# Redesigning a minibinder for an NAD(P)-binding domain-containing protein

The target is an NAD(P)-binding domain-containing protein from Bilateria.

Target sequence: MKIALLGATGPSGLQVVKEALARGHVITALVRNPEKLTEKHERLKVVTANMYDADEMAPHFEGQDAVLSCLGTSPSWFSIWTITFYTDTAKPIVEAMRKAKVSRLVFMASWYTKYDRSDPFIINWVLKPLFLGQSLHNMGQMEDYLDQECADIAYTSVRPPQLVDTDTSGKPVLAEVSQSIRSPGKRFVCCRRDVARFMLDAAEKREYIRKCVAIASG

Starting binder: GKVKDLAKLFFDYMKKREENPDMDPDDAFKEFMKEKSGSLVDKYKDELEKYGRNAFNQTYNLKRGQ

In silico complex, binder last:
Amino acid sequence: MKIALLGATGPSGLQVVKEALARGHVITALVRNPEKLTEKHERLKVVTANMYDADEMAPHFEGQDAVLSCLGTSPSWFSIWTITFYTDTAKPIVEAMRKAKVSRLVFMASWYTKYDRSDPFIINWVLKPLFLGQSLHNMGQMEDYLDQECADIAYTSVRPPQLVDTDTSGKPVLAEVSQSIRSPGKRFVCCRRDVARFMLDAAEKREYIRKCVAIASG
Amino acid sequence: GKVKDLAKLFFDYMKKREENPDMDPDDAFKEFMKEKSGSLVDKYKDELEKYGRNAFNQTYNLKRGQ
Repeated sequence: MKIALLGATGPSGLQVVKEALARGHVITALVRNPEKLTEKHERLKVVTANMYDADEMAPHFEGQDAVLSCLGTSPSWFSIWTITFYTDTAKPIVEAMRKAKVSRLVFMASWYTKYDRSDPFIINWVLKPLFLGQSLHNMGQMEDYLDQECADIAYTSVRPPQLVDTDTSGKPVLAEVSQSIRSPGKRFVCCRRDVARFMLDAAEKREYIRKCVAIASG
Repeated sequence: GKVKDLAKLFFDYMKKREENPDMDPDDAFKEFMKEKSGSLVDKYKDELEKYGRNAFNQTYNLKRGQ
């Protein structure tokens, strides 16, 4: 496949680059600072582009089979400020995709982006309201924007739990169209290579189109 | 109340994770449950074991970004 990738300088994006190259794919990595991406490969093209500028991205999306995004931000602990990063980046990406006539988008979000009454009390009434509500809310707004305003975009929202840097076991990545993998008492992490494996599988197999999918390492 | 108690427990867990950045997240949570013998851990033990491990680790991870 020919893949345009955003967030390639981040730890999860780097795993997408490595996994995609290992699978024989052709990758165009759109980055702000190309010296931060030191991976070299004949099937890896690194381009400088502003992720907020659809006109800069669109030429690099032309002829791609899919756009993958590992963009994220790190909020401060006690921030009361509204976070708009996820919607502010999603809109130019969609505009660039429309200009380039590319419809397949696979992107990272998180467990618990939306309100669900059945989610754990700790999540709904403690951690989201006090620590994470702005970030998760904006991820949920990004998912809503894609679903409600972008009928022409075949998106998949990939929702991981705690990310870890351990290598994959090679077992199938657990997946559930839900807020989380719902098994009380079970321990869940996702290694970053398994995020990459799942995102690439979803793009290759055209799975979970217009779905938000909770994942975890098997 | 319950909200305040669980928020305090998470704040204490964050501190453990920051003091032990190389520790496996699951091991860190297990040690937290054993070492933090304050009444709050025991009071909420069942909920912490069912949901708290994943919830606390996910929240800590999102603070650090993707």

Every structure and outcome here is a computational prediction, not a measurement.

## Lys63Leu

With Lys63Leu, the binder is predicted to bind more strongly than the starting design. On the binder's third helix, lysine lay against target Trp77, whereas leucine meets target Leu132. An uncharged, branched side chain probably suits this greasy surface better. The variant becomes the template, the design on which further substitutions are made.

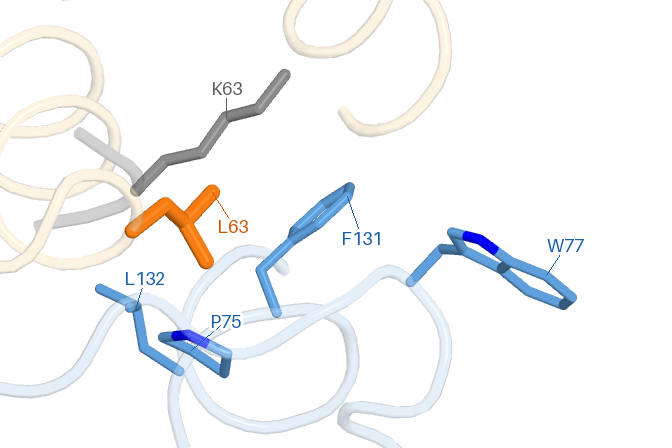
Lys63Leu near target Trp77, Phe131 and Leu132, with the old side chain gray, the new one orange and target residues blue. The close-ups each come from a single predicted structure, whose polar contacts are dashed; a bond that most other predictions lack is treated as absent in the text.

## Leu6Glu/Gly65Thr

Under Leu6Glu/Gly65Thr, predicted binding is far worse. In the template, Leu6 on the first helix touches target Phe121, Ile122 and Val126, while Gly65 in the tail hydrogen-bonds through its backbone to target Ser74. The variant cannot be placed reliably, but a charge in that hydrophobic patch is a plausible liability.

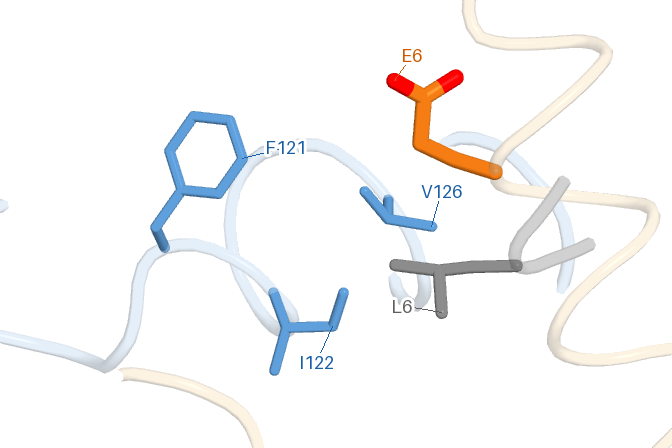
Leu6Glu beside target Phe121, Ile122 and Val126.

## Phe10Val/Asn54Trp

Modelled binding deteriorates sharply after Phe10Val/Asn54Trp. The template's Phe10 rests on target Leu127 and Phe131, and its Asn54 hydrogen-bonds to target Arg187 and the Phe188 backbone. The new contacts are uncertain, though valine offers less hydrophobic surface and tryptophan is unlikely to reproduce a small amide's bonds.

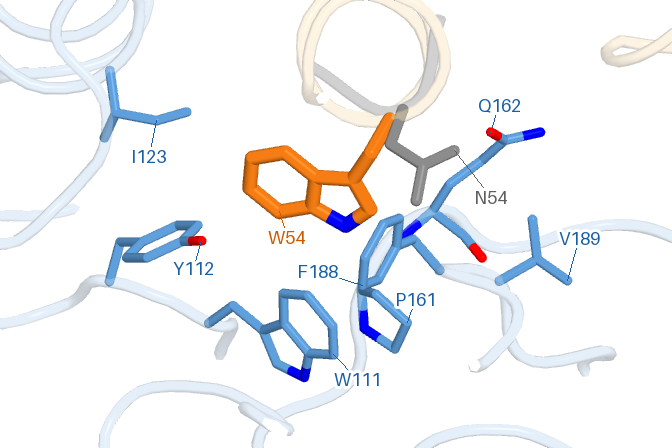
Asn54Trp among target Trp111, Tyr112, Gln162 and Phe188.

## Phe11Tyr/Thr59Trp

The Phe11Tyr/Thr59Trp variant is expected to bind much less tightly than the template. Before the change, binder Phe11 meets target Phe131, and binder Thr59 sits against target Leu127 and Leu132. Tryptophan may be too bulky there, but no dependable arrangement emerges to confirm it.

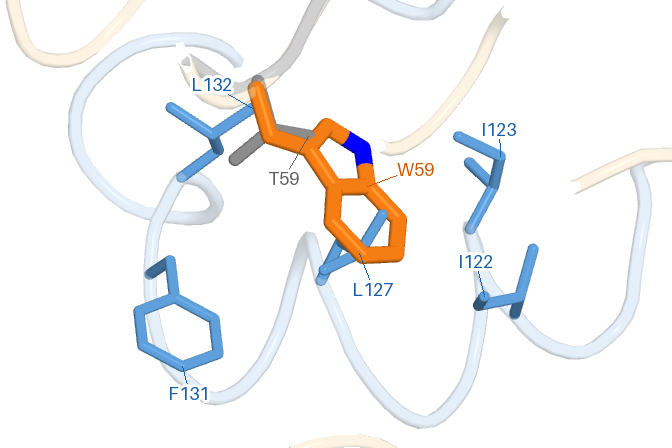
Thr59Trp, overlaid on the template's pose, near target Leu127, Phe131 and Leu132.

## Asn54Thr/Leu63Ala

With Asn54Thr/Leu63Ala, the binder is predicted to bind more weakly than the template. Thr54 loses the hydrogen bonds to target Arg187 and Phe188, and Ala63 no longer reaches target Leu132. Both new residues merely graze the target, so either loss could be responsible.

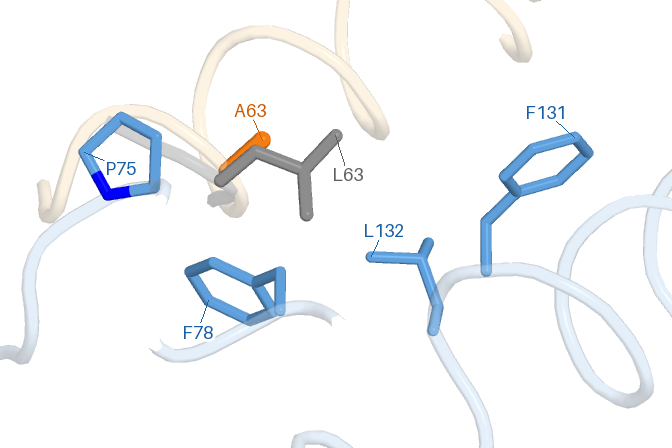
Leu63Ala near target Pro75, Phe78, Phe131 and Leu132.

## Leu6Trp/Gln66Trp

Under Leu6Trp/Gln66Trp, computed binding is worse. The template's last residue, Gln66, lies against target Met108 and Leu163 and hydrogen-bonds to the target's Ala109 backbone. Large rings might disturb this anchor or the fit at binder position 6, though the complex is too uncertain to tell.

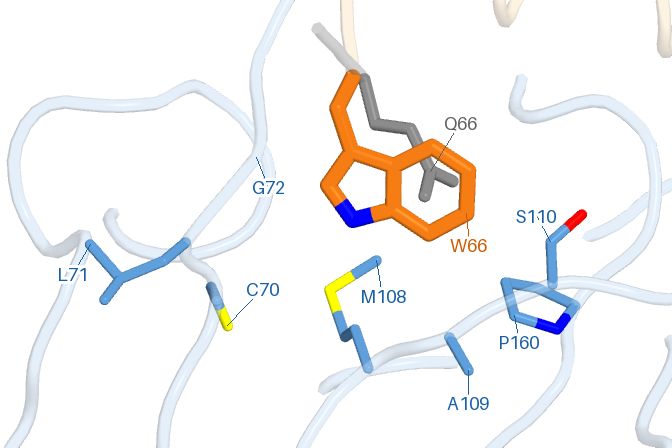
Gln66Trp near target Met108, Ala109 and Ser110.

## Leu6Tyr/Asp26Tyr

Predicted binding falls steeply after Leu6Tyr/Asp26Tyr. Asp26, on the binder's second helix, forms a salt bridge with target Arg187 and a hydrogen bond with target Gln162. Tyrosine cannot supply that charge, and at position 6 it replaces a compact hydrophobe. Without a reliable model of the complex, both remain suspects.

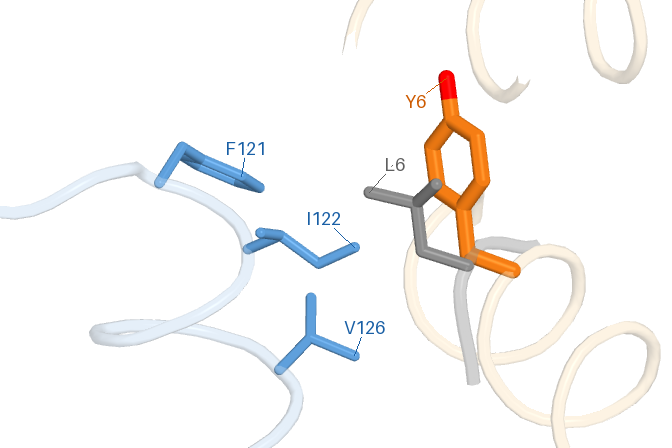
Leu6Tyr, overlaid on the template's pose, beside target Phe121, Ile122 and Val126.

## Ala55Ile/Gln66Met

The Ala55Ile/Gln66Met variant is expected to bind far less tightly. Binder Ala55 already touches target Ile123, so isoleucine may crowd it, while methionine lacks the hydrogen-bonding amide of binder Gln66. Where the new side chains settle is unresolved.

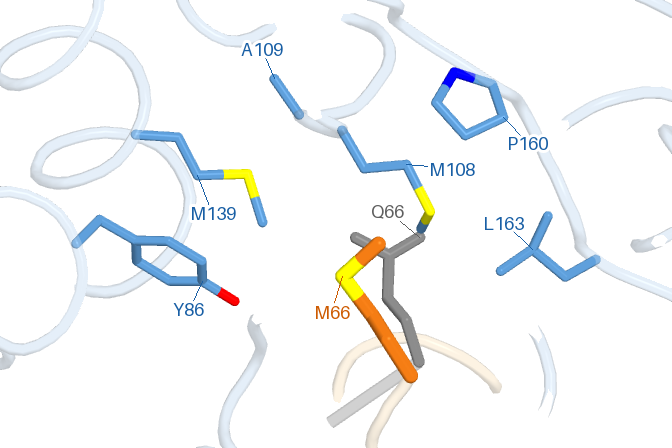
Gln66Met near target Met108, Ala109 and Leu163.

## Tyr51Phe/Gln58Glu

With Tyr51Phe/Gln58Glu, the binder is predicted to bind much more weakly. The template's Tyr51 touches target Pro120, and its Gln58 hydrogen-bonds to target Ser110 beside Tyr112 and Pro161. Burying a charge there could be costly, although the variant yields no trustworthy contacts to check.

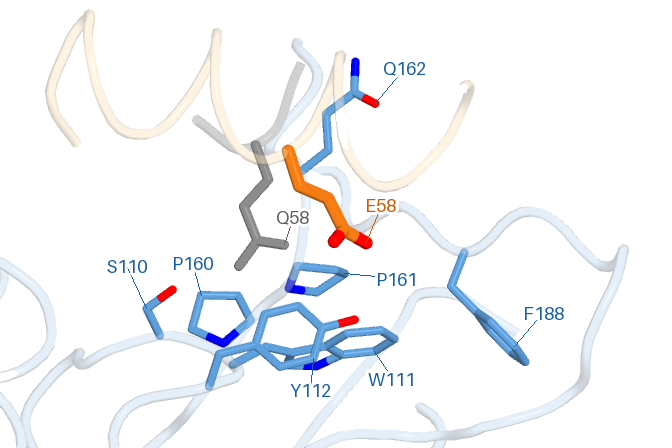
Gln58Glu among target Ser110, Tyr112, Pro161 and Gln162.

## Ala7Val/Ala55Val

Under Ala7Val/Ala55Val, modelled binding is far worse. Binder Ala7 only skims target Val126, Leu130 and Phe131, while binder Ala55 meets target Ile123. Valine is wider than alanine and less comfortable in a helix. Either property could matter, but the binder's placement is unclear.

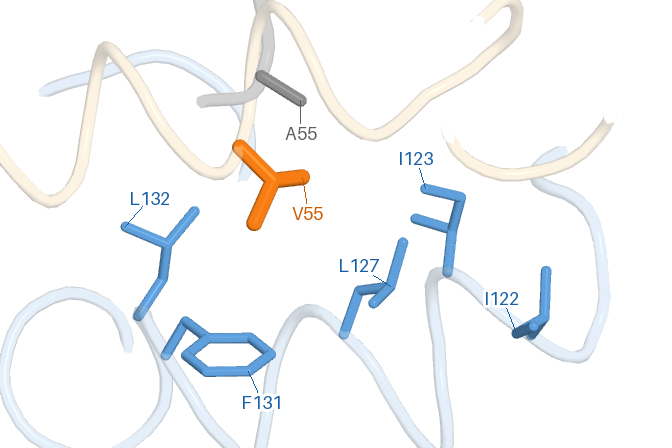
Ala55Val near target Ile122, Ile123 and Leu127.

## Phe56Tyr/Gln58Phe

Predicted binding improves after Phe56Tyr/Gln58Phe. Tyr56 keeps the old ring's contacts with target Ile122 and Leu127. Phe58 gives up the hydrogen bond to target Ser110 and nestles among target Trp111, Tyr112, Leu132, Leu136 and Pro161. Filling this hydrophobic pocket is a plausible explanation, though neither substitution is tested alone. Both join Leu63 in the template.

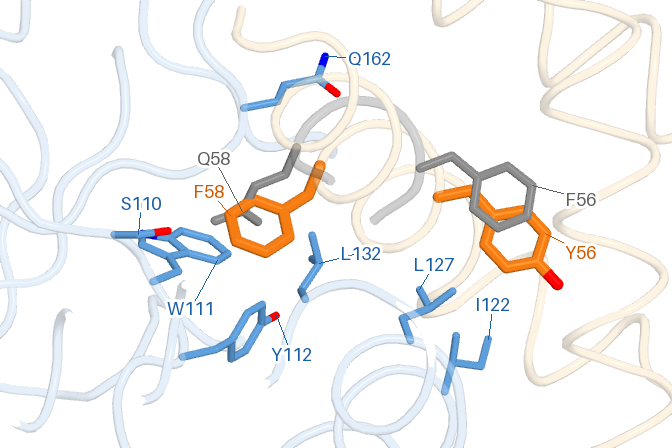
Phe56Tyr/Gln58Phe with target Trp111, Tyr112, Ile122, Leu127 and Leu132.

## Thr59Tyr/Arg64Leu

The Thr59Tyr/Arg64Leu variant is expected to bind far less tightly than the new template. Tyr59 extends threonine's reach to target Ile123, Lys128, Phe131 and Leu136, but binder Phe58 loses target Leu132, suggesting that the neighboring rings compete for space. Neither residue at position 64 holds a steady target contact.

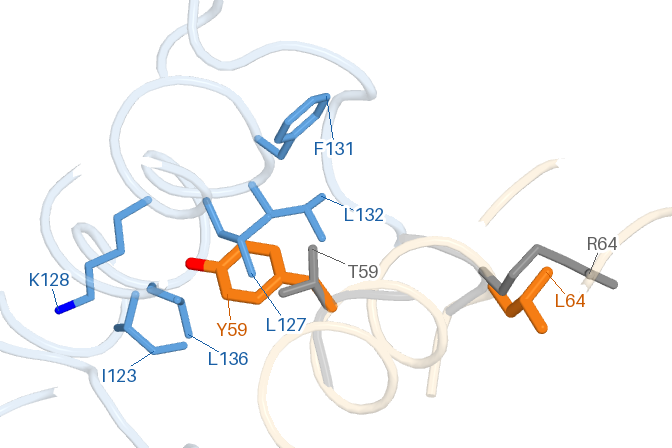
Thr59Tyr/Arg64Leu with target Leu127, Lys128, Leu132 and Leu136.

## Ala55Tyr

With Ala55Tyr, the binder is predicted to bind more weakly. The tyrosine keeps alanine's contacts with target Ile122 and Ile123, adds Pro120 and Phe188, and hydrogen-bonds to target Tyr112. Earlier in the helix, however, binder Glu47 loses target Ile122 and binder Lys50 loses target Pro184 and Gly185. Accommodating the ring may shift the helix.

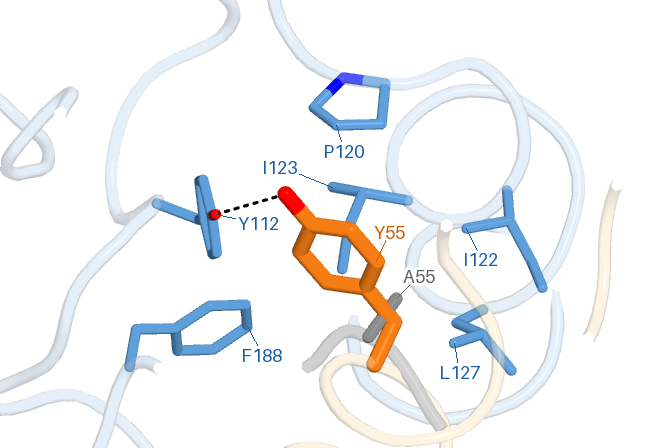
Ala55Tyr among target Tyr112, Pro120, Ile122, Ile123 and Phe188.

## Asn54Ile/Leu62Tyr

Under Asn54Ile/Leu62Tyr, computed binding is much worse. Tyr62 retains target Leu132, reaches Pro75 and hydrogen-bonds to Ser135. Ile54, though, forfeits the hydrogen bonds that asparagine makes in this template to the backbone of target Lys186 and Phe188. Nearby binder residues also release target Pro184 and Gly185, so the loosened hold on this loop may outweigh any gain.

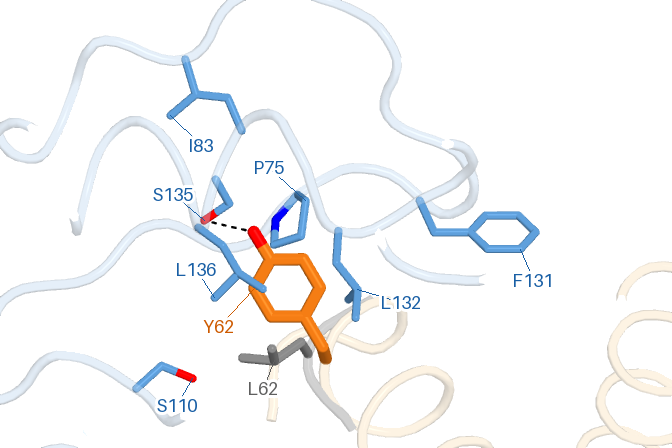
Leu62Tyr near target Pro75, Leu132 and Ser135.

## Lys50Glu/Thr59Phe

Modelled binding deteriorates greatly after Lys50Glu/Thr59Phe. Glu50 drops lysine's contact with target Pro184 and its backbone hydrogen bond to target Gly185. Phe59 spreads over more of the target, yet binder Phe58 again loses target Leu132, consistent with crowding between the rings.

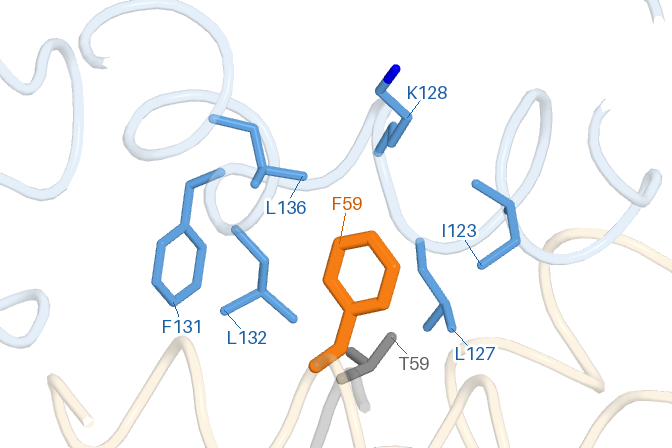
Thr59Phe among target Ile123, Leu127, Leu132 and Leu136.

## Asn54Asp/Thr59Gly

The Asn54Asp/Thr59Gly variant is expected to bind more tightly than the template. Asp54 trades bonds to the target backbone for a salt bridge with target Arg187 and a hydrogen bond with target Gln162. Gly59 only brushes target Leu132, but on the first helix, binder Ala7 gains target Phe131, and binder Phe11 and Lys15 gain target Trp77. Charge pairing, a closer fit allowed by glycine, or both could explain the result. Both substitutions enter the template.

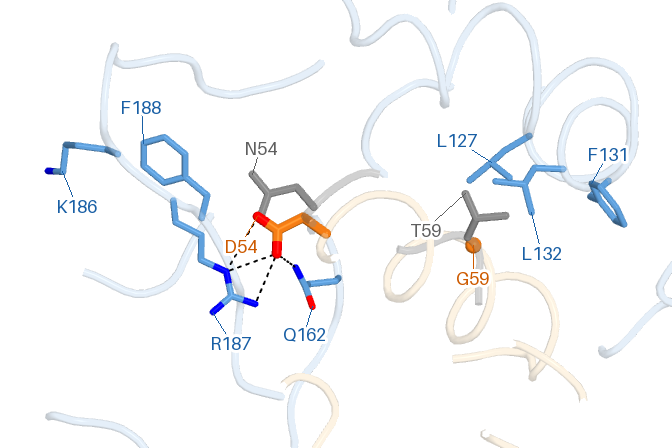
Asn54Asp/Thr59Gly with target Leu132, Gln162 and Arg187.

## Phe29Trp

With Phe29Trp, the binder is predicted to bind about as strongly as the template. Neither ring at this second-helix position steadily touches the target. Elsewhere, the binder's tail gains backbone hydrogen bonds while its Asp26 loses the salt bridge to target Arg187, with no clear net effect. The template keeps Phe29.

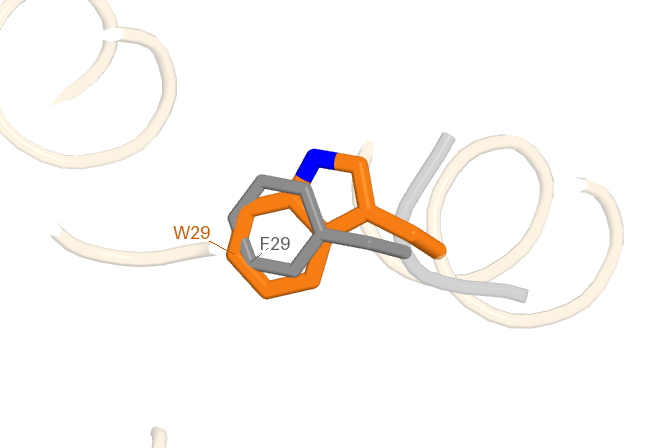
Phe29Trp, with no target residue close enough to draw.

## What the predictions favor

The best design carries Asn54Asp/Phe56Tyr/Gln58Phe/Thr59Gly/Lys63Leu. It is predicted to bind far better than the starting design, with a confidently modelled interface.

Final binder: GKVKDLAKLFFDYMKKREENPDMDPDDAFKEFMKEKSGSLVDKYKDELEKYGRDAYNFGYNLLRGQ

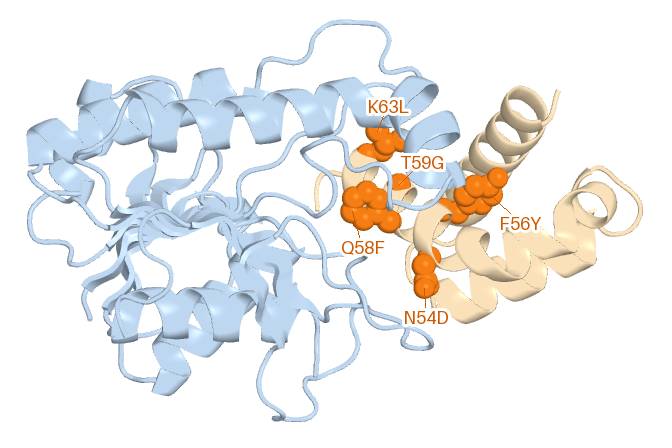
The final complex, with the target pale blue, the binder pale orange and side chains that differ from the start as orange spheres.

The predictions favor a hydrophobic face on the binder's third helix: Phe58 in the pocket by target Trp111 and Tyr112, Leu62 and Leu63 around target Leu132, and an aromatic ring at 56 against target Ile122 and Leu127. The binder's Leu6, Phe10 and Phe11 extend this face across target Val126, Phe131 and Trp77. At the edges, the preferred binder residues are polar, with aspartates at 26 and 54 facing target Arg187 and Gln66 bonding to the target backbone.

Binder positions 55 and 59 appear best kept small, since large rings there add contacts yet accompany weaker predicted binding. Other changes to avoid are a charge or large ring at 6, a negative charge at 58, and hydrophobic replacements at 26, 54 or 66. Only the benefit of Lys63Leu and the cost of Ala55Tyr are isolated; the other preferences are inferred from paired substitutions and modelled contacts.